The starting design is a nanobody (VHH) of 118 residues, directed at a FaeA/PapI family transcriptional regulator from Escherichia coli.

Target sequence: MNKNIAENIISFMEGQKKSAGRTFFSSREIAGAISLTVHQVRTGLEMLQAAGVVEKVKVRGENAWRWYLF

Starting nanobody: EVQLQASGGGLVQPGGSLRLSCAASGITSSNYRMSWYRQAPGKQREVVATIYGKGYTYYQDSVEGRFTISRDMAKNTVYLQMNSLKPEDTAVYFCNARNGPSEDGDYWGQGTQVTVSS

Here is the predicted structure of the unmutated complex.
Amino acid sequence: MNKNIAENIISFMEGQKKSAGRTFFSSREIAGAISLTVHQVRTGLEMLQAAGVVEKVKVRGENAWRWYLF
Amino acid sequence: EVQLQASGGGLVQPGGSLRLSCAASGITSSNYRMSWYRQAPGKQREVVATIYGKGYTYYQDSVEGRFTISRDMAKNTVYLQMNSLKPEDTAVYFCNARNGPSEDGDYWGQGTQVTVSS
């Protein structure tokens, strides 16, 4: 698979898992880290969800969705 | 209870091949991730390859093109086909599973030793 938005998202999330043990992310945080718009990131995350790489979740008591990295 | 049983390690010459297997039991979700990690003496454990619940795969740069991760869903078993082995691949290999966000946790199997030496 060639470089694309989805690969950039995976690389960031996997890097954060490796360095800091993180498995939950916001679209805004990812967008900022890889210099894309929130819309571009959300589209890439939806593709990754369809592929089983991430899952959109709603955390109790929060106003925003989070993305879980399997 | 999730249990992972890794097997298939051994001693092989450079350029050789091995196939590792990781049989999983006790997993109640069909959407879970399986990974192979490895750890050489004195080094940090590192991810080698991952297969996600719908078949998407990820490989560490140093093994891409030589290793292939695959899954037999009927047997709940994941495989790592290792070709063109190098001395640098020598390590204890561990399989790992991760369930979905409701059961966020890593499950680890026992390691299997792979030694690549002339």
């Amino acid at each position: 698979m060639n470089k694309n938005i989805a690969e950039n998202i995976i690389s960031f999330m996997e890097g954060q898992k490796k360095s800091a043990g993180r498995t939950f992310f916001s679209s805004r945080e990812i967008a900022g880290a890889i210099s894309l718009t929130v819309h571009q990131v959300r589209t890439g995350l939806e593709m990754l969800q369809a592929a089983g790489v991430v899952e959109k979740v709603k955390v109790r008591g929060e106003n925003a969705w989070r993305w879980y990295l399997f | 209870e999730v249990q992972l049983q890794a097997s298939g390690g051994g001693l092989v010459q450079p350029g050789g091949s091995l196939r590792l297997s990781c049989a999983a039991s006790g997993i109640t979700s069909s959407n879970y991730r399986m990974s192979w990690y490895r750890q050489a003496p004195g080094k940090q454990r590192e991810v080698v390859a991952t297969i996600y619940g719908k078949g998407y795969t990820y490989y560490q740069d140093s093994v891409e093109g030589r290793f292939t991760i695959s899954r037999d869903m009927a047997k709940n078993t994941v495989y790592l086909q290792m070709n063109s082995l190098k001395p640098e691949d020598t390590a204890v290999y561990f399989c790992n599973a991760r369930n979905g966000p409701s059961e966020d946790g890593d499950y680890w199997g026992q390691g299997t030793q792979v030694t690549v030496s002339s």

Every structure and binding outcome here comes from computation, not from experiment. Residues are numbered sequentially along each chain, without an antibody numbering scheme.

In CDR1, the binder's Asn31 and Arg33 rest against target Phe70. In CDR2, Tyr52 hydrogen-bonds to target Glu14 and meets target Val53 and Phe70, while Lys54 and Tyr56 cover the neighbouring surface. In CDR3, Arg98 lies near target Lys17, and Asn99, Pro101 and Asp104 gather around target Tyr68. This design is the first baseline, and each round mutates the current baseline.

Round 1 makes Arg98Tyr in CDR3, and binding to the target is likely to be better. The arginine holds a positive charge near target Lys17, whereas the tyrosine lies against target Phe70. Trading repulsion for an aromatic contact plausibly explains the gain. Elsewhere, binder Gln44 reaches target Lys18, Lys54 hydrogen-bonds to the backbone of target Ala50, and Tyr56 reaches target Leu48. The Arg98Tyr variant becomes the baseline.

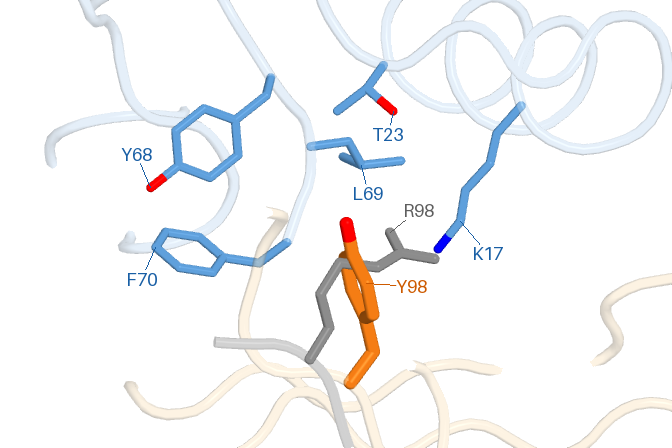
Arg98Tyr beside target Lys17, Tyr68 and Phe70, with the old side chain gray, the new one orange and target residues blue. Only one of the repeated predictions is pictured each time, with dashes for its possible hydrogen bonds; the text follows the consensus of the predictions, so the two can differ.

In round 2, the binder bearing Tyr56Gln, Tyr58His and Tyr98Asp underperforms the baseline in the prediction. In CDR2, Tyr56 covers target Ile10, Leu48, Ala51 and Val53, of which glutamine keeps only Val53. His58 retains target Ile10 but loses the tyrosine's contact with target Glu7 and hydrogen bond to Ser11. Asp98 still meets target Phe70 and hydrogen-bonds to Tyr68. Thinner hydrophobic coverage may be the cost, though the mutations cannot be separated. None is kept.

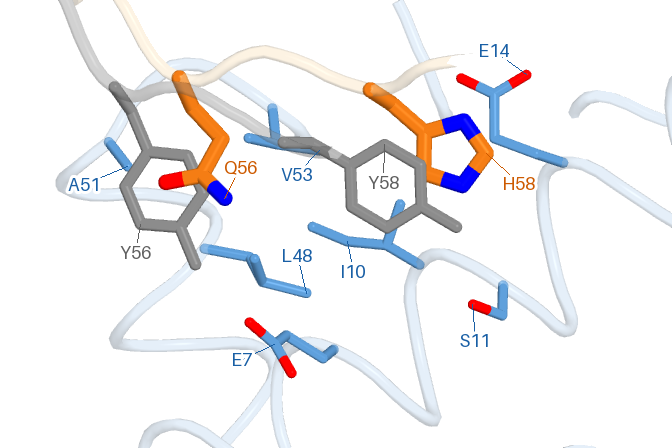
Tyr56Gln and Tyr58His near target Glu7, Ile10, Ser11, Leu48 and Val53.

In round 3, the Tyr98Glu variant is predicted to lose much of its affinity. Glutamate hydrogen-bonds to target Tyr68 but gives up Phe70, and the salt bridge from binder Arg33 to target Glu14 also goes. The new polar contact seems a poor exchange for these losses, and Tyr98 stays.

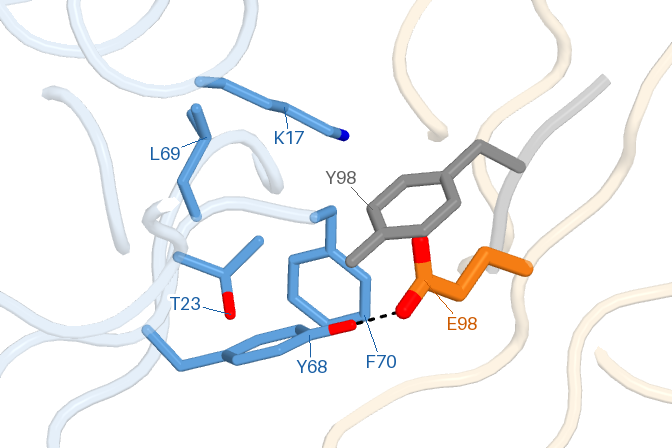
Tyr98Glu with target Lys17, Tyr68 and Phe70.

Round 4 combines Tyr98Arg, Asn99Lys and Gly100Pro, and binding is likely to be far poorer. The variant has no reliable modelled placement, so only the old contacts can be read. Tyr98 leans on target Phe70, while Asn99 and Gly100 only graze the target. Restoring a positive charge near target Lys17 and stiffening the loop with proline are both possible causes. The baseline stands.

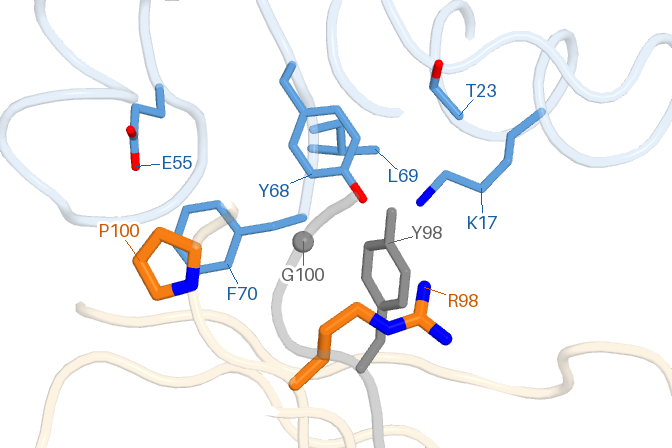
Tyr98Arg and Gly100Pro near target Lys17, Tyr68 and Phe70.

In round 5, the binder bearing Tyr58Gly, Asn99Ser and Gly100Leu falls far below the baseline in predicted binding. Its position on the target is uncertain. Glycine removes the side chain through which Tyr58 meets target Glu7, Ile10 and Ser11, and leucine adds bulk where CDR3 skims target Tyr68 and Phe70. Either could matter, and the set is dropped.

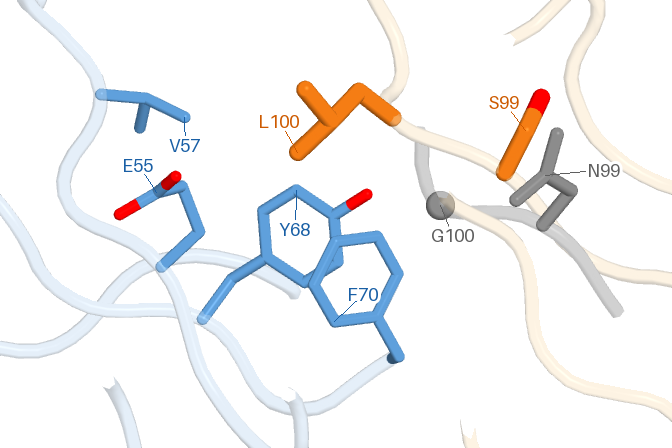
Gly100Leu and Asn99Ser near target Glu55, Val57, Tyr68 and Phe70.

In round 6, the variant with Tyr52Phe, Pro101Leu and Asp106Phe is expected to lose affinity heavily. No dependable complex emerges. In the baseline, binder Tyr52 sits against target Val53, Leu69 and Phe70, Pro101 against target Thr23, Phe24 and Tyr68, and Asp106 at the fringe of target Lys17. The variant removes a hydroxyl, a backbone constraint and a negative charge together, so the cause is unresolved. The baseline is unchanged.

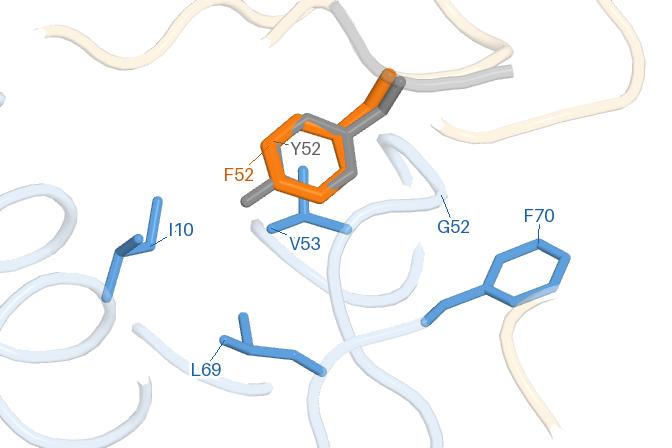
The binder's Tyr52Phe among target Ile10, Val53, Leu69 and Phe70.

Round 7 introduces Tyr98Asp, Asn99Phe and Pro101Phe, and binding is likely to be comparable. Asp98 stays against target Phe70 and adds a hydrogen bond to Tyr68, while Phe99, like the asparagine, only brushes Phe70. Phe101 keeps target Phe24 and Tyr68, trades Thr23 for Val57, and makes a backbone hydrogen bond to Glu55. Binder Arg33 loses its salt bridge to target Glu14 but bonds to the Phe70 backbone. Gains and losses appear to cancel, and the baseline is retained.

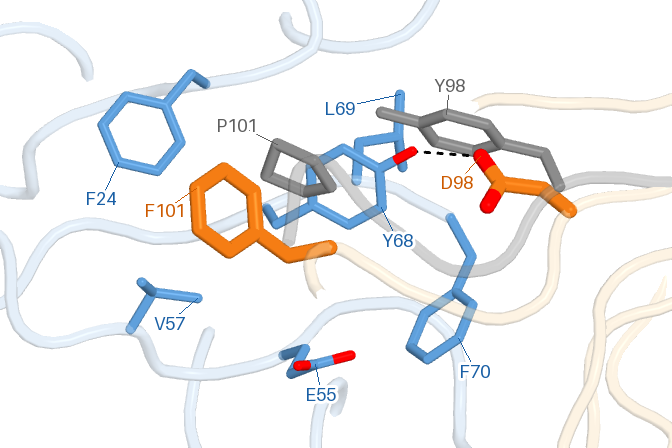
Pro101Phe and Tyr98Asp near target Phe24, Val57, Tyr68 and Phe70, with the old binder laid onto the new pose.

In round 8, the binder bearing Gly100Phe is computed to underperform the baseline by a wide margin. Gly100 makes only glancing contact with target Tyr68 and Phe70, yet the variant cannot be placed reliably. Together with the proline and leucine variants, this suggests that the loop needs glycine's small size or backbone freedom. Gly100 stays.

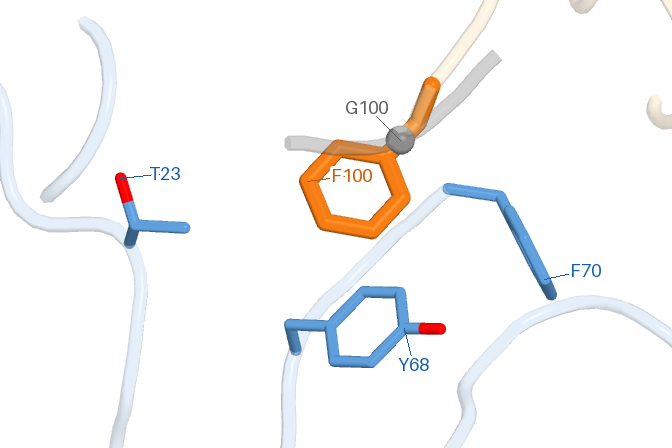
Gly100Phe beside target Thr23, Tyr68 and Phe70.

In round 9, the Tyr56Arg variant suffers a large predicted loss of affinity. Its binding mode is unresolved. The tyrosine lies across target Ile10, Leu48, Ala51 and Val53, a nonpolar patch that probably offers little compensation for burying a charge. That reading also fits the reduced contact made by glutamine. The mutation is discarded.

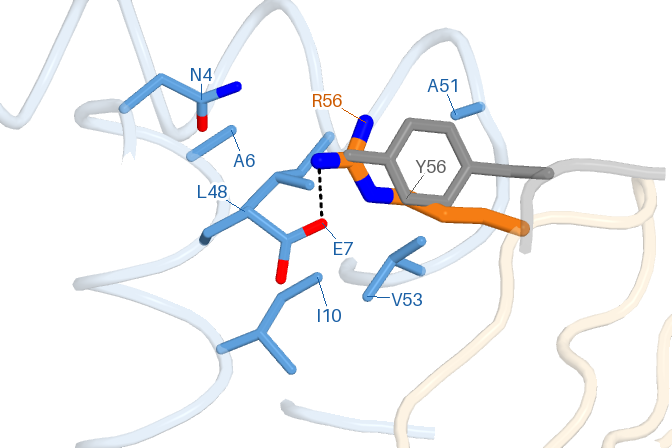
Tyr56Arg with target Glu7, Ile10, Leu48, Ala51 and Val53.

Round 10 makes Tyr52Asn, Tyr98Gly and Pro101Gly, and binding is likely to be much poorer. The modelling settles on no trustworthy arrangement. The mutations remove rings that meet the target at Val53 and Leu69, at Phe70, and at Phe24 and Tyr68. Losing so much contact surface is a plausible cause, although no single position can be blamed. The baseline holds.

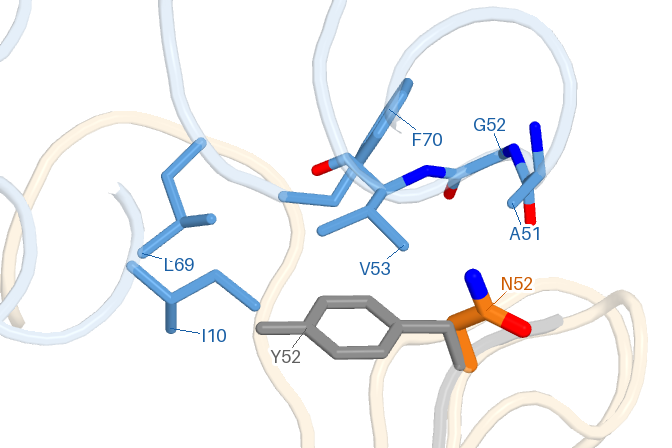
The binder's Tyr52Asn near target Val53, Leu69 and Phe70, with the variant laid onto the earlier design's pose.

In round 11, the binder bearing Asp106Lys is predicted to do far worse than the baseline. Asp106 in CDR3 makes only marginal contact with target Lys17, and the variant has no well-defined position, so contacts explain little. The acid may complement the target's Lys17 and Lys18 from a distance, or help shape the loop. Asp106 is kept.

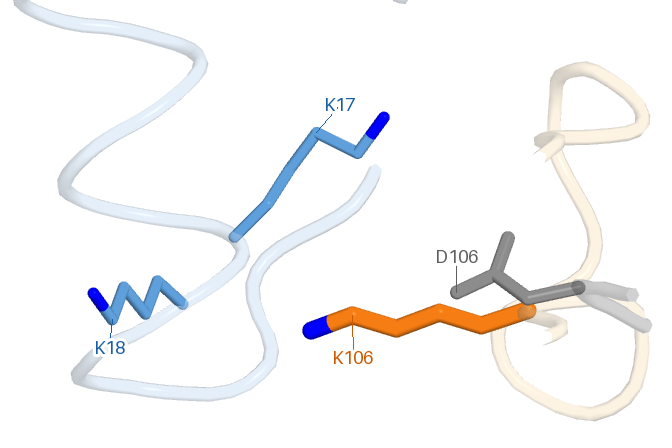
Asp106Lys near target Lys17 and Lys18.

In round 12, the Pro101Val variant loses a great deal of modelled affinity. The proline's fit against target Thr23, Phe24 and Tyr68 gives way to an uncertain complex. Since phenylalanine is tolerated here alongside other mutations, proline is not uniquely suitable; a ring may simply fit this aromatic surface better than a branched chain. Pro101 remains.

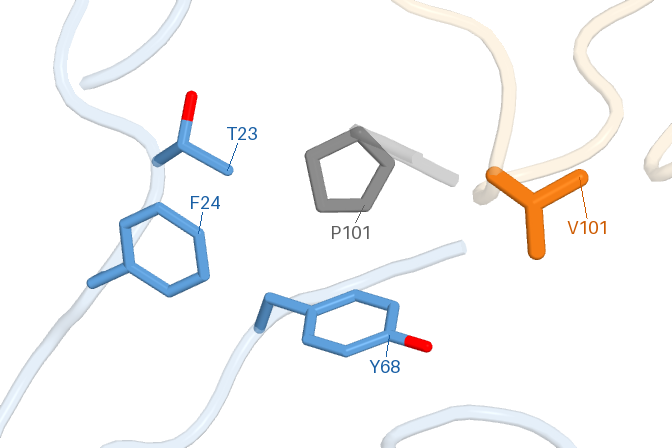
Pro101Val near target Thr23, Phe24 and Tyr68, with the variant laid onto the earlier design's pose.

Round 13 brings together Tyr52Trp, Gly53Leu and Asn99Thr, and binding is likely to be far better. Binder Trp52 keeps the tyrosine's contacts with target Val53, Leu69 and Phe70, extends to Ile10, and hydrogen-bonds to the Phe70 backbone. The indole suits such a site because it offers a broad nonpolar face and a hydrogen-bond donor. Binder Leu53 makes no consistent target contact, and Thr99 only skims Phe70.

In CDR1, Asn31 and Arg33 gain hydrogen bonds to the backbones of target Gly52 and Phe70, respectively, while framework Glu64 loses a salt bridge to target Lys3. The contacts point toward the tryptophan, but it is not tested alone and the other mutations could shape their loops. All three enter the baseline.

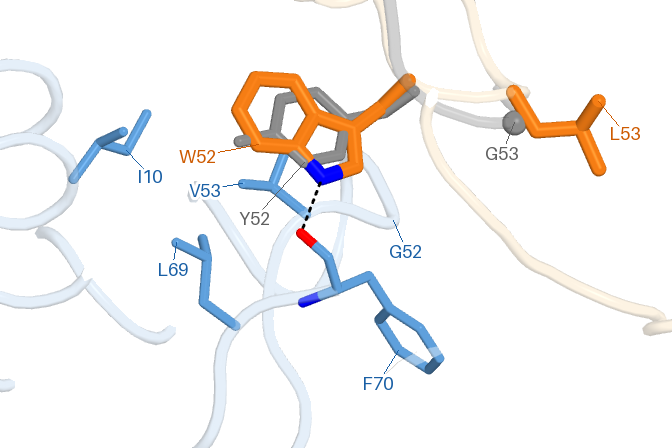
The binder's Tyr52Trp and Gly53Leu near target Ile10, Val53, Leu69 and Phe70.

In round 14, the binder bearing Tyr98Glu greatly underperforms this new baseline in the prediction. Tyr98 now lies against both target Lys17 and Phe70. Glutamate forms a salt bridge with the lysine but again leaves Phe70, suggesting that charge pairing cannot replace that contact. Tyr98 is retained.

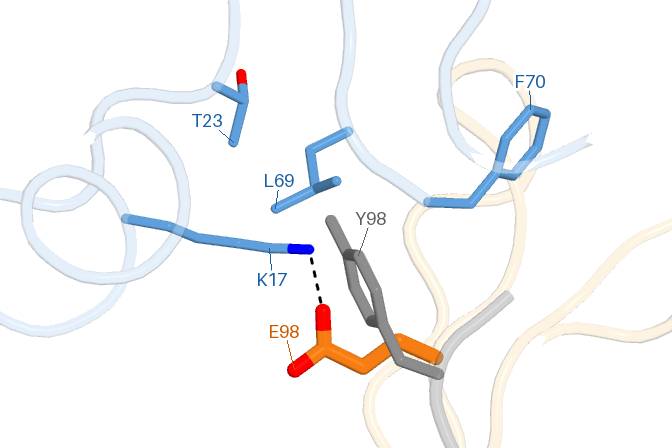
Tyr98Glu with target Lys17, Leu69 and Phe70.

In round 15, the variant with Trp52Tyr, Lys54Pro and Tyr98Asp is expected to lose affinity sharply. It has no convincing placement on the target. The tryptophan and Tyr98 rings are removed, and proline replaces a lysine that touches target Ala51 and hydrogen-bonds to the Ala50 backbone. Proline might also distort CDR2, but the effects are confounded. None is carried forward.

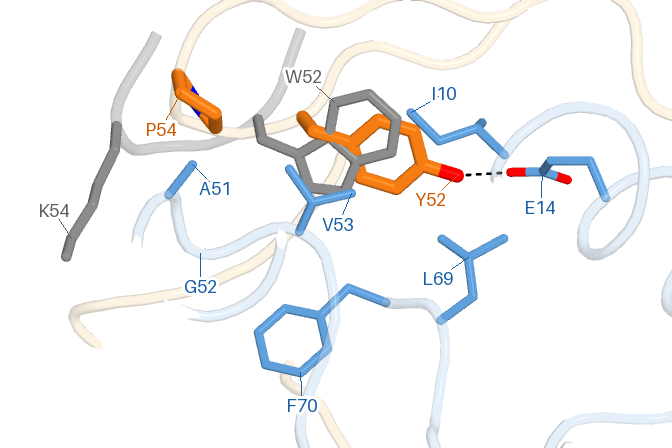
The binder's Trp52Tyr and Lys54Pro near target Ile10, Ala51, Val53 and Phe70.

Round 16 makes Tyr56Phe, and binding is likely to be comparable. Phenylalanine covers the same target residues, Ile10, Leu48, Ala51 and Val53, so the ring appears to do the work and the hydroxyl seems dispensable. The baseline keeps Tyr56.

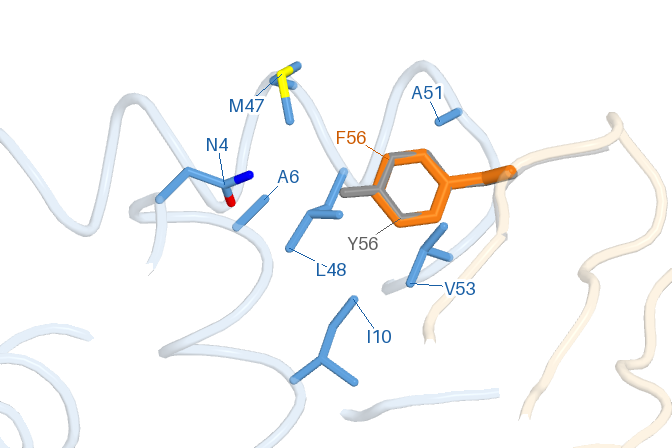
Tyr56Phe with target Ile10, Leu48, Ala51 and Val53.

The best design overall is the round 13 variant, carrying Tyr52Trp, Gly53Leu, Arg98Tyr and Asn99Thr. It is predicted to bind far better than the starting design, with a confidently modelled interface.

Final nanobody: EVQLQASGGGLVQPGGSLRLSCAASGITSSNYRMSWYRQAPGKQREVVATIWLKGYTYYQDSVEGRFTISRDMAKNTVYLQMNSLKPEDTAVYFCNAYTGPSEDGDYWGQGTQVTVSS

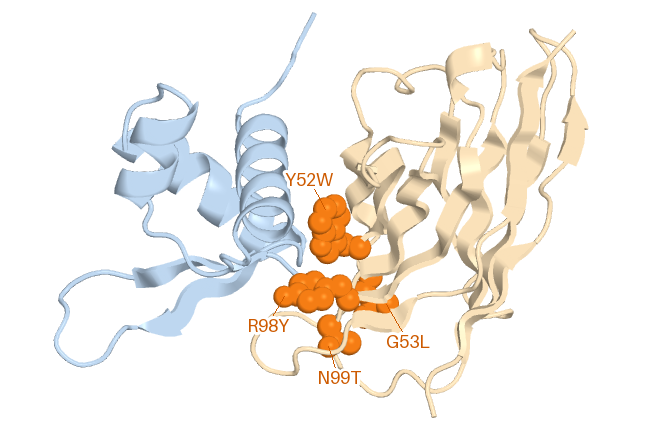
The whole final complex, with the target pale blue, the binder pale orange and side chains that differ from the start as orange spheres.

Against this target, the predictions favor aromatic coverage of the nonpolar surface running from Ile10 through Val53 to Phe70. At binder position 52, the best design uses tryptophan, which both covers this surface and bonds to the target backbone. Position 56 takes tyrosine or phenylalanine over target Leu48 and Ala51, with Tyr58 alongside on target Glu7 and Ile10. Position 98 does best with tyrosine between target Lys17 and Phe70. Position 101 suits a ring against target Phe24 and Tyr68: proline, or possibly phenylalanine.

Polar contacts surround this core in the favored model. Binder Arg33 pairs with target Glu14, framework Asp61 pairs with target Lys3, and binder Asn31, Arg33 and Lys54 hydrogen-bond to the target backbone.

The predictions disfavor arginine at binder position 56, arginine or glutamate at 98, and valine at 101. They also favor leaving Gly100 and Asp106 in place: both have little contact with the target, yet a phenylalanine at 100 or a lysine at 106 is enough to cause a large computed loss.